# Substitutions in a minibinder against a DUF5655 protein

The target is a DUF5655 domain-containing protein from Marinifilaceae, possibly represented here by a single domain.

Target sequence: MNGNIQHIFEALLSHLNTYENINITYLKTCVQLNTHATFLSIYTKRDRLELEFQLEREDNFFPIFMCQRISKNRVLHRVALGDLSEFDDQIKIWIDDAYCLIEKKATDN

The site spans several strands, their neighboring loops and part of a helix. The binder is a helical protein of 90 residues.

Starting binder: MPEPKTVEEAVEVFRENEEELSDGDSPTFREVVDRLTEENYDQVDKNIDEIQREHGVTYAQVAAAGALLAQGGVAITKENLDEFFDLLLA

Predicted complex (target, then binder):
Amino acid sequence: MNGNIQHIFEALLSHLNTYENINITYLKTCVQLNTHATFLSIYTKRDRLELEFQLEREDNFFPIFMCQRISKNRVLHRVALGDLSEFDDQIKIWIDDAYCLIEKKATDN
Amino acid sequence: MPEPKTVEEAVEVFRENEEELSDGDSPTFREVVDRLTEENYDQVDKNIDEIQREHGVTYAQVAAAGALLAQGGVAITKENLDEFFDLLLA
């Protein structure tokens, strides 16, 4: 993993330390961050991390590069982070909202 | 894309396109998932977290599985999704 990507990953993990009861699943293609279900998937590419998460809305604006509804209340989104400066407050807000969506679904089941 | 009529046939279609259907950032995934109806969306929504967790798969994979089942008129139930991934991951 190149040093720039490693710094981004470390910053991401630091933000995630503010959440409770997270566990990690390692798949062939990505790393999943879970509570009762996955709220964030991290894909490691050669020159970037791609973060994938669900929102109840379509935030189809930069830096989102993939936005696809997959169910009634779930829209998949992806952002790419190639530099630490790109991990800003907007990214954190999206991760927080994705976390809250998944926790909300726990009470609906 | 073939119209699978059984869970087993849907698994075969998924296997033939596994790389593309496992990644939400692919045209094949988009084409398959875009065919879901509002009723299918409800069925996927109810089941997707439990299936994703129980089988250790991605949300893209569950959505694609649901879409393939729906194309053949197979209900998107927990039982059918369980069978789908049991066969796929066997």

All structures and binding effects described here come from computation, not measurement. Each trial is compared with the baseline, the best design so far.

## Trial 1

Binder I48, in helix 3, rests against target R74. Is the interaction likely to be reinforced by I48->K?

No, it is likely to be severely undermined, and the baseline stays. The variant has no reliable predicted placement. A positive charge beside R74 may be repelled.

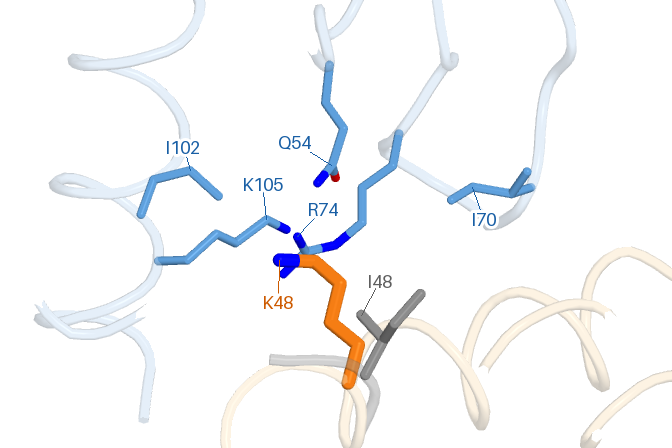
I48->K overlaid on the baseline pose near target R74, I102 and K105, with the old side chain gray, the new one orange and target residues blue. These views use one predicted model apiece and draw its polar contacts as dashes; the discussion ignores those that don't recur across predictions.

## Trial 2

Binder Q52, in helix 3, hydrogen-bonds to target Q32 and T38. How does binding shift, if at all, with Q52->N?

Predicted binding shifts upward, and N52 joins the baseline. Asparagine keeps the bonds to the side chain and backbone of T38 but gives up Q32. A few contacts elsewhere also go, so the gain has no obvious source, though the shorter amide may fit this loop better.

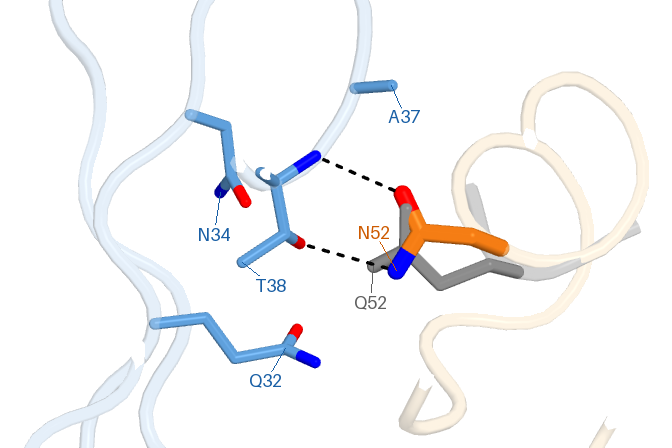
Q52->N beside target Q32, A37 and T38.

## Trial 3

Binder A63, in helix 4, sits against target I70. Does A63->Q reduce binding?

Yes, it sharply reduces predicted binding, so A63 stays. Glutamine still touches I70 and bonds to the backbone of target R69, but binder F29, D34 and Y41 lose contacts with target I70, Q68 and K72, respectively. The larger side chain probably wedges the surfaces apart.

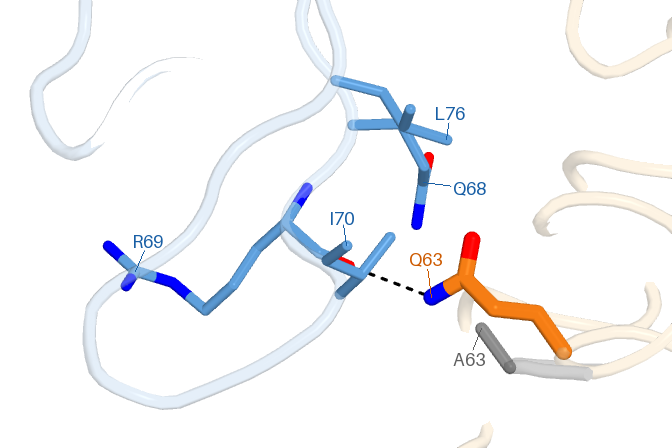
A63->Q near target Q68, R69 and I70.

## Trial 4

Binder D45, in helix 3, lies against target S71, K72 and N73, hydrogen-bonds to S71 and N73, and forms salt bridges with R74 and K105. Is D45->F likely to reinforce the interaction?

No, it is likely to undermine it greatly, and D45 stays. No dependable binding arrangement emerges. An aromatic ring can replace neither the charge nor the hydrogen bonds, and may also crowd this polar pocket.

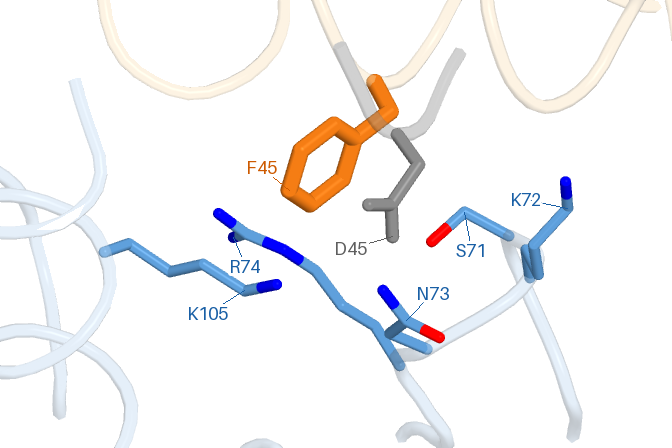
D45->F among target S71, N73, R74 and K105.

## Trial 5

Binder D45 occupies that pocket, while N52 bonds to target T38. Which way, if any, does binding move with D45->A/N52->Y?

Modelled binding moves far downward, and neither substitution is kept. The binder's position becomes uncertain. Alanine is too small to crowd the pocket, so the missing carboxylate is a plausible cause, but the bulky tyrosine could share the blame.

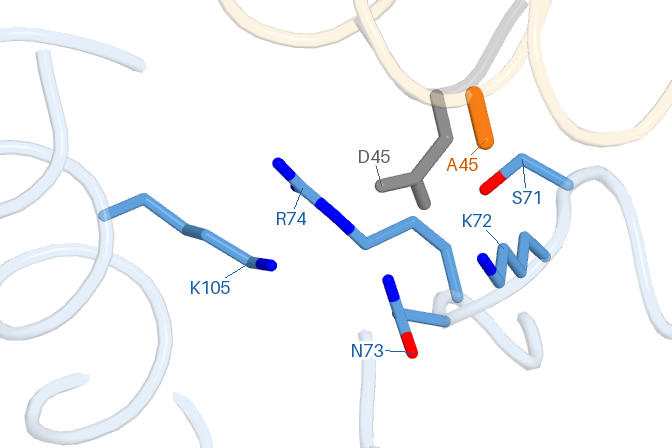
D45->A overlaid on the baseline pose near target S71, N73, R74 and K105.

## Trial 6

Binder Y41, in helix 3, lies along target R69 through K72 and shares a backbone hydrogen bond with K72, beside the polar network of binder D45. Does Y41->K/D45->L reduce binding?

Yes, computed binding falls steeply, and the baseline is unchanged. The variant cannot be placed with confidence. Adding a positive charge and removing a negative one probably suits this basic patch poorly, although the two effects cannot be separated.

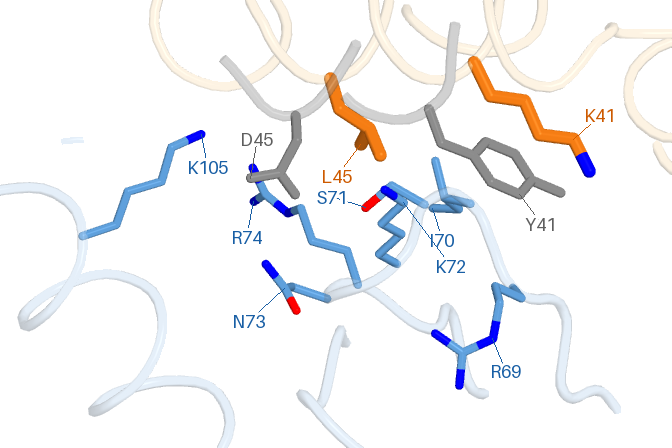
Y41->K/D45->L facing target R69 through R74 and K105.

## Trial 7

Binder D34, in helix 2, hydrogen-bonds to target Q68, and binder Y41 covers target R69 through K72. Is the interaction likely to be strengthened by D34->T/Y41->E?

No, it is likely weakened, and both are dropped. T34 loses the Q68 bond and only grazes target I70. E41 touches K72 and bonds to its backbone, but leaves R69 through S71 uncovered. Either loss could matter, as could rearrangements elsewhere: binder D23 switches its salt bridge from target R78 to target K45.

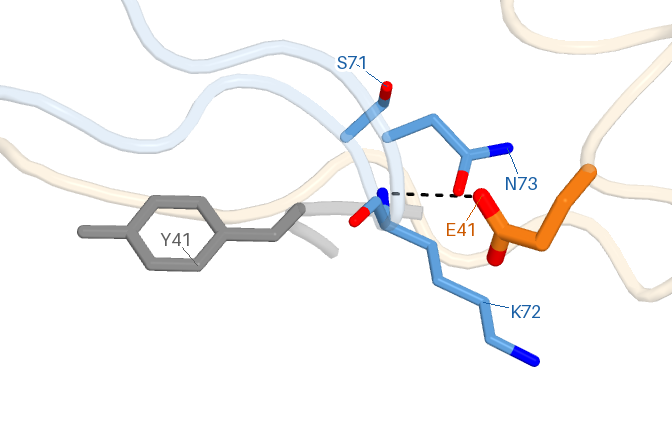
Y41->E near target S71, K72 and N73, with the baseline binder overlaid on the variant's pose.

## Trial 8

The methyl group of binder A63 meets target I70. How does binding respond, if at all, to A63->I?

It is predicted to drop steeply, so alanine remains. Isoleucine touches I70, but binder F29, D34 and Y41 lose the same contacts as with glutamine. Since a polar and a hydrophobic replacement behave alike, size is the likely problem.

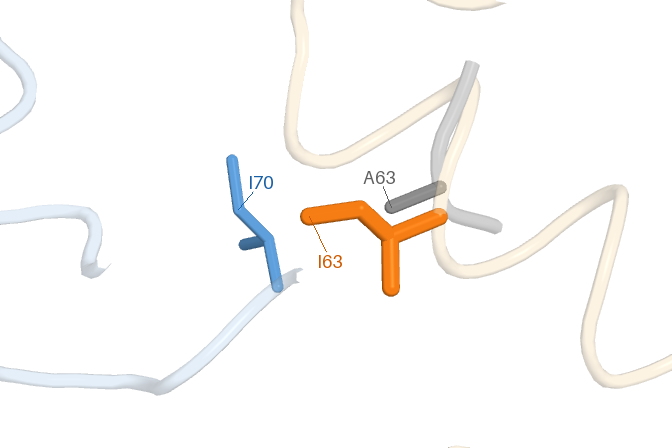
A63->I next to target I70.

## Trial 9

Binder R30, in helix 2, only brushes target Q68, and binder A60, in helix 4, scarcely reaches target L76. Does R30->G/A60->Q reduce binding?

No, predicted binding holds about level, and the baseline stays. G30 remains marginal, while Q60 lies against L76 and hydrogen-bonds to target Y43 and E52. The new bonds may merely repay the cost of shedding water, or glycine may offset a gain by loosening its helix.

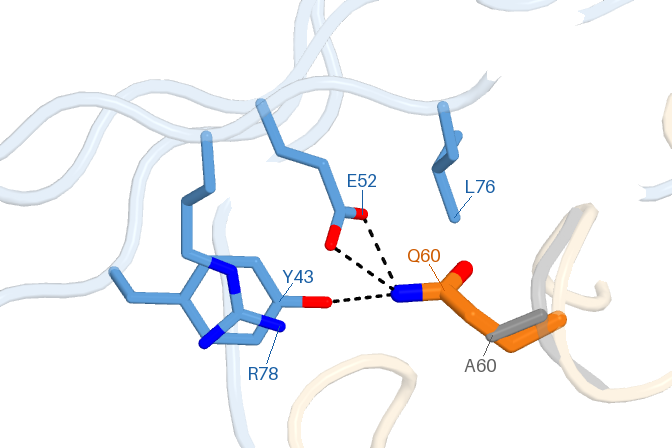
A60->Q near target Y43, E52 and L76.

## Trial 10

Binder A60 has only that faint contact with target L76. Is A60->W likely to reinforce the interaction?

No, it likely undermines it, and A60 is retained. Tryptophan bonds to target E52 and touches M66, Q68, I70 and L76. However, binder D25, D34 and V57 lose contacts with target F65, Q68 and Q32, respectively, suggesting that making room for the ring disturbs the wider interface.

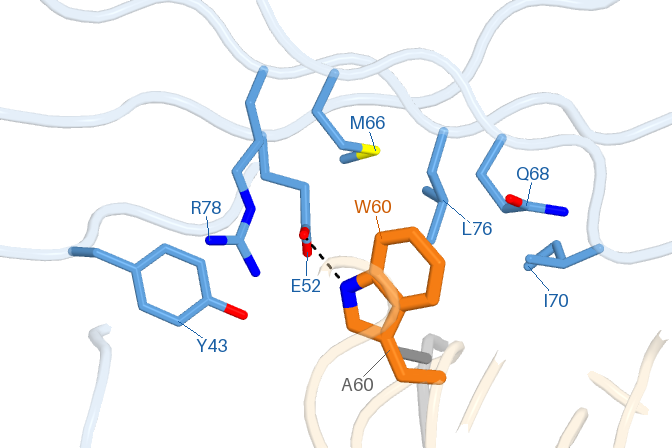
A60->W among target E52, M66, Q68, I70 and L76.

## Trial 11

Binder G24, in a loop, makes glancing contact with target M66 and R78. How does binding shift, if at all, with G24->A?

Computed binding shifts upward, and A24 enters the baseline. The new methyl group settles against M66, although binder V57 loses its backbone bond to target Q32. A small hydrophobic contact, perhaps helped by a stiffer loop, is the likely benefit.

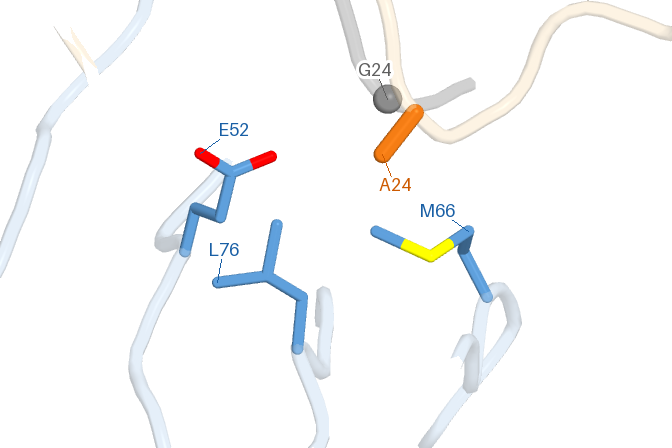
G24->A near target E52, M66 and L76.

## Trial 12

Binder loop residue D23 forms a salt bridge with target R78, and binder R53, in helix 3, leans on target H36. Does D23->L/R53->L reduce binding?

Yes, it reduces modelled binding, and neither leucine is kept. Each hardly reaches the old residue's partner. The lost salt bridge, the diminished H36 contact or both could account for the decline.

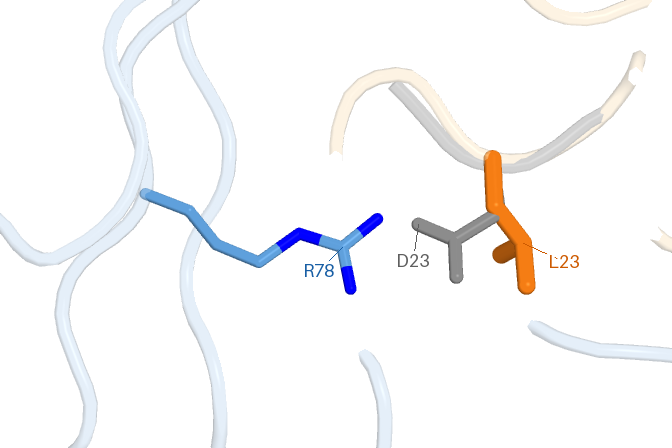
D23->L beside target R78.

## Trial 13

Binder A10, in helix 1, has no consistent contact with the target. Is the interaction likely to be reinforced by A10->L?

No, it is likely left much as it is, and A10 stays. Leucine also makes no lasting contact, which probably explains the indifference. Binder R30 gains contact with target Q68 without evident benefit.

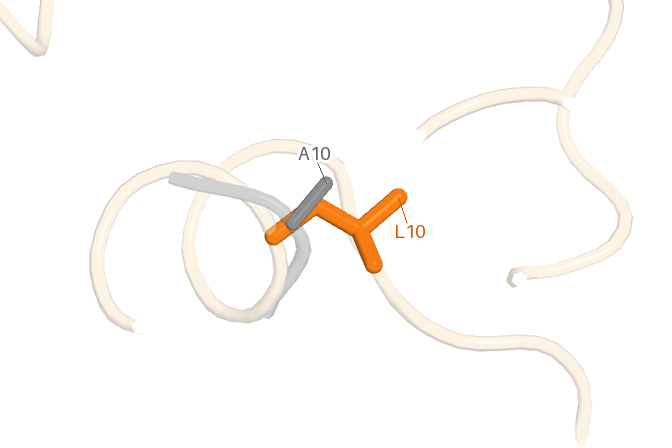
A10->L, with no target residue close enough to show.

## Trial 14

Binder N52 hydrogen-bonds to the side chain and backbone of target T38. What happens to binding with N52->T?

It is expected to shift downward, so N52 remains. Threonine holds no steady contact with the target. Though polar, its short, branched side chain probably cannot reach T38 as the amide does.

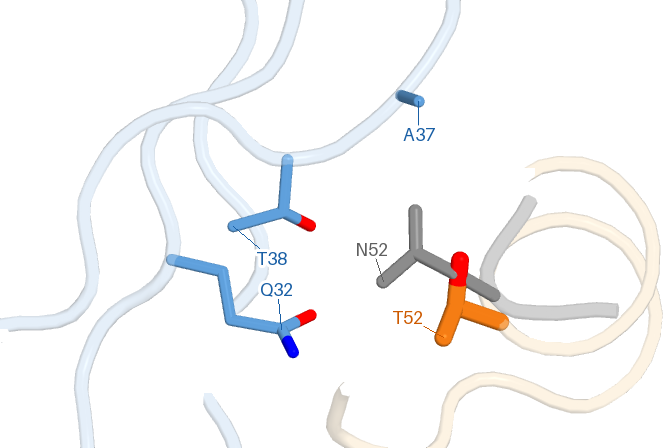
N52->T near target Q32, A37 and T38.

## Trial 15

Binder loop residue D25 touches target M66, while binder Y59, in helix 4, rests against target T38, Q54 and I70. Does D25->N/Y59->N reduce binding?

No, it increases predicted binding, and both join the baseline. N25 still touches M66, N59 trades the ring's contacts for a hydrogen bond to the T38 backbone, and binder R53 regains a bond to the backbone of target H36. Less bulk at 59 may let that target loop sit better, or a neutral residue may suit M66; neither substitution is tested alone.

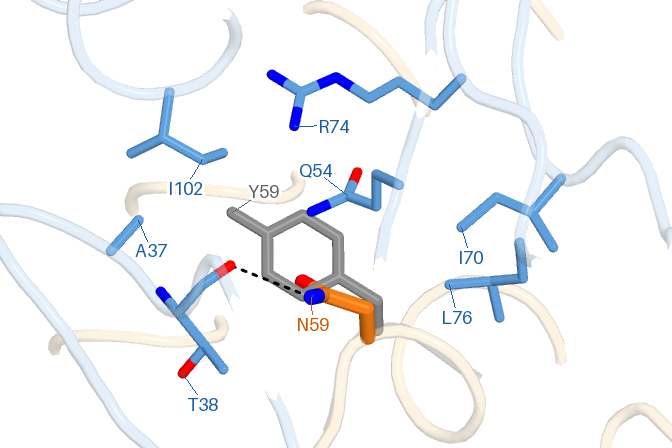
Y59->N among target A37, T38, Q54 and I70.

## Trial 16

Binder V44, in helix 3, nestles against target S71. Is V44->F likely to strengthen the interaction?

No, it likely weakens it, and V44 stays. Phenylalanine loses S71 and only skims target I70, while binder F29 loses its contacts with target Q68 and I70. Despite some gains elsewhere, the ring seems too large to preserve the fit.

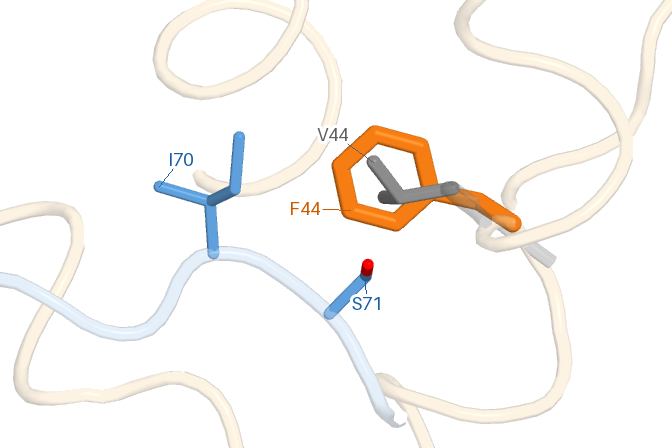
V44->F beside target I70 and S71.

## What the target wants from a binder

The best design carries G24->A/D25->N/Q52->N/Y59->N and is predicted to bind far better than the start.

Final binder: MPEPKTVEEAVEVFRENEEELSDANSPTFREVVDRLTEENYDQVDKNIDEINREHGVTNAQVAAAGALLAQGGVAITKENLDEFFDLLLA

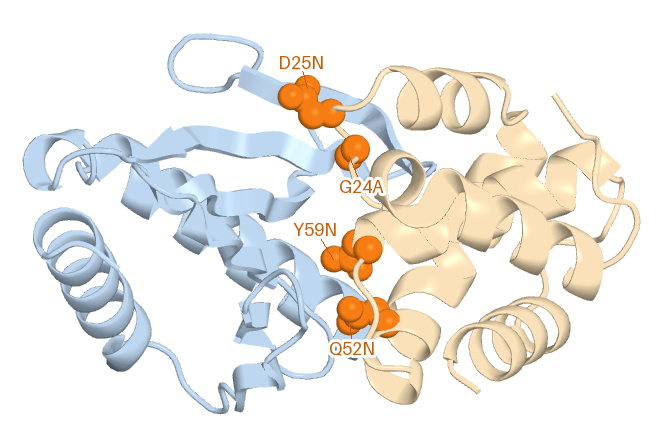
The whole final complex, with the target pale blue, the binder pale orange and side chains that differ from the start as orange spheres.

The predictions favor an acidic face on helix 3 opposite the target's basic patch. Binder D45 bridges to target R74 and K105, and every variant lacking it fares far worse. Binder D42 and D49, never varied, add salt bridges to target K72 and R74. Alongside them, the favored design keeps aromatic Y41 and aliphatic V44 and I48.

At the target loop from H36 to T38, the predictions favor short amides at binder positions 52 and 59 that bond to the backbone, supported by R53. Near target M66, Q68 and R78, they favor binder A24 and N25 for close contact, D34 for a hydrogen bond and D23 for a salt bridge. The evidence for positions 23, 25, 34, 41, 53 and 59 comes only from paired substitutions.

The predictions disfavor lysine at binder position 48, threonine at 52, large rings at 44 or 60, and enlarging A63. Extra contacts at one position appear to help little when they cost the fit of its neighbors.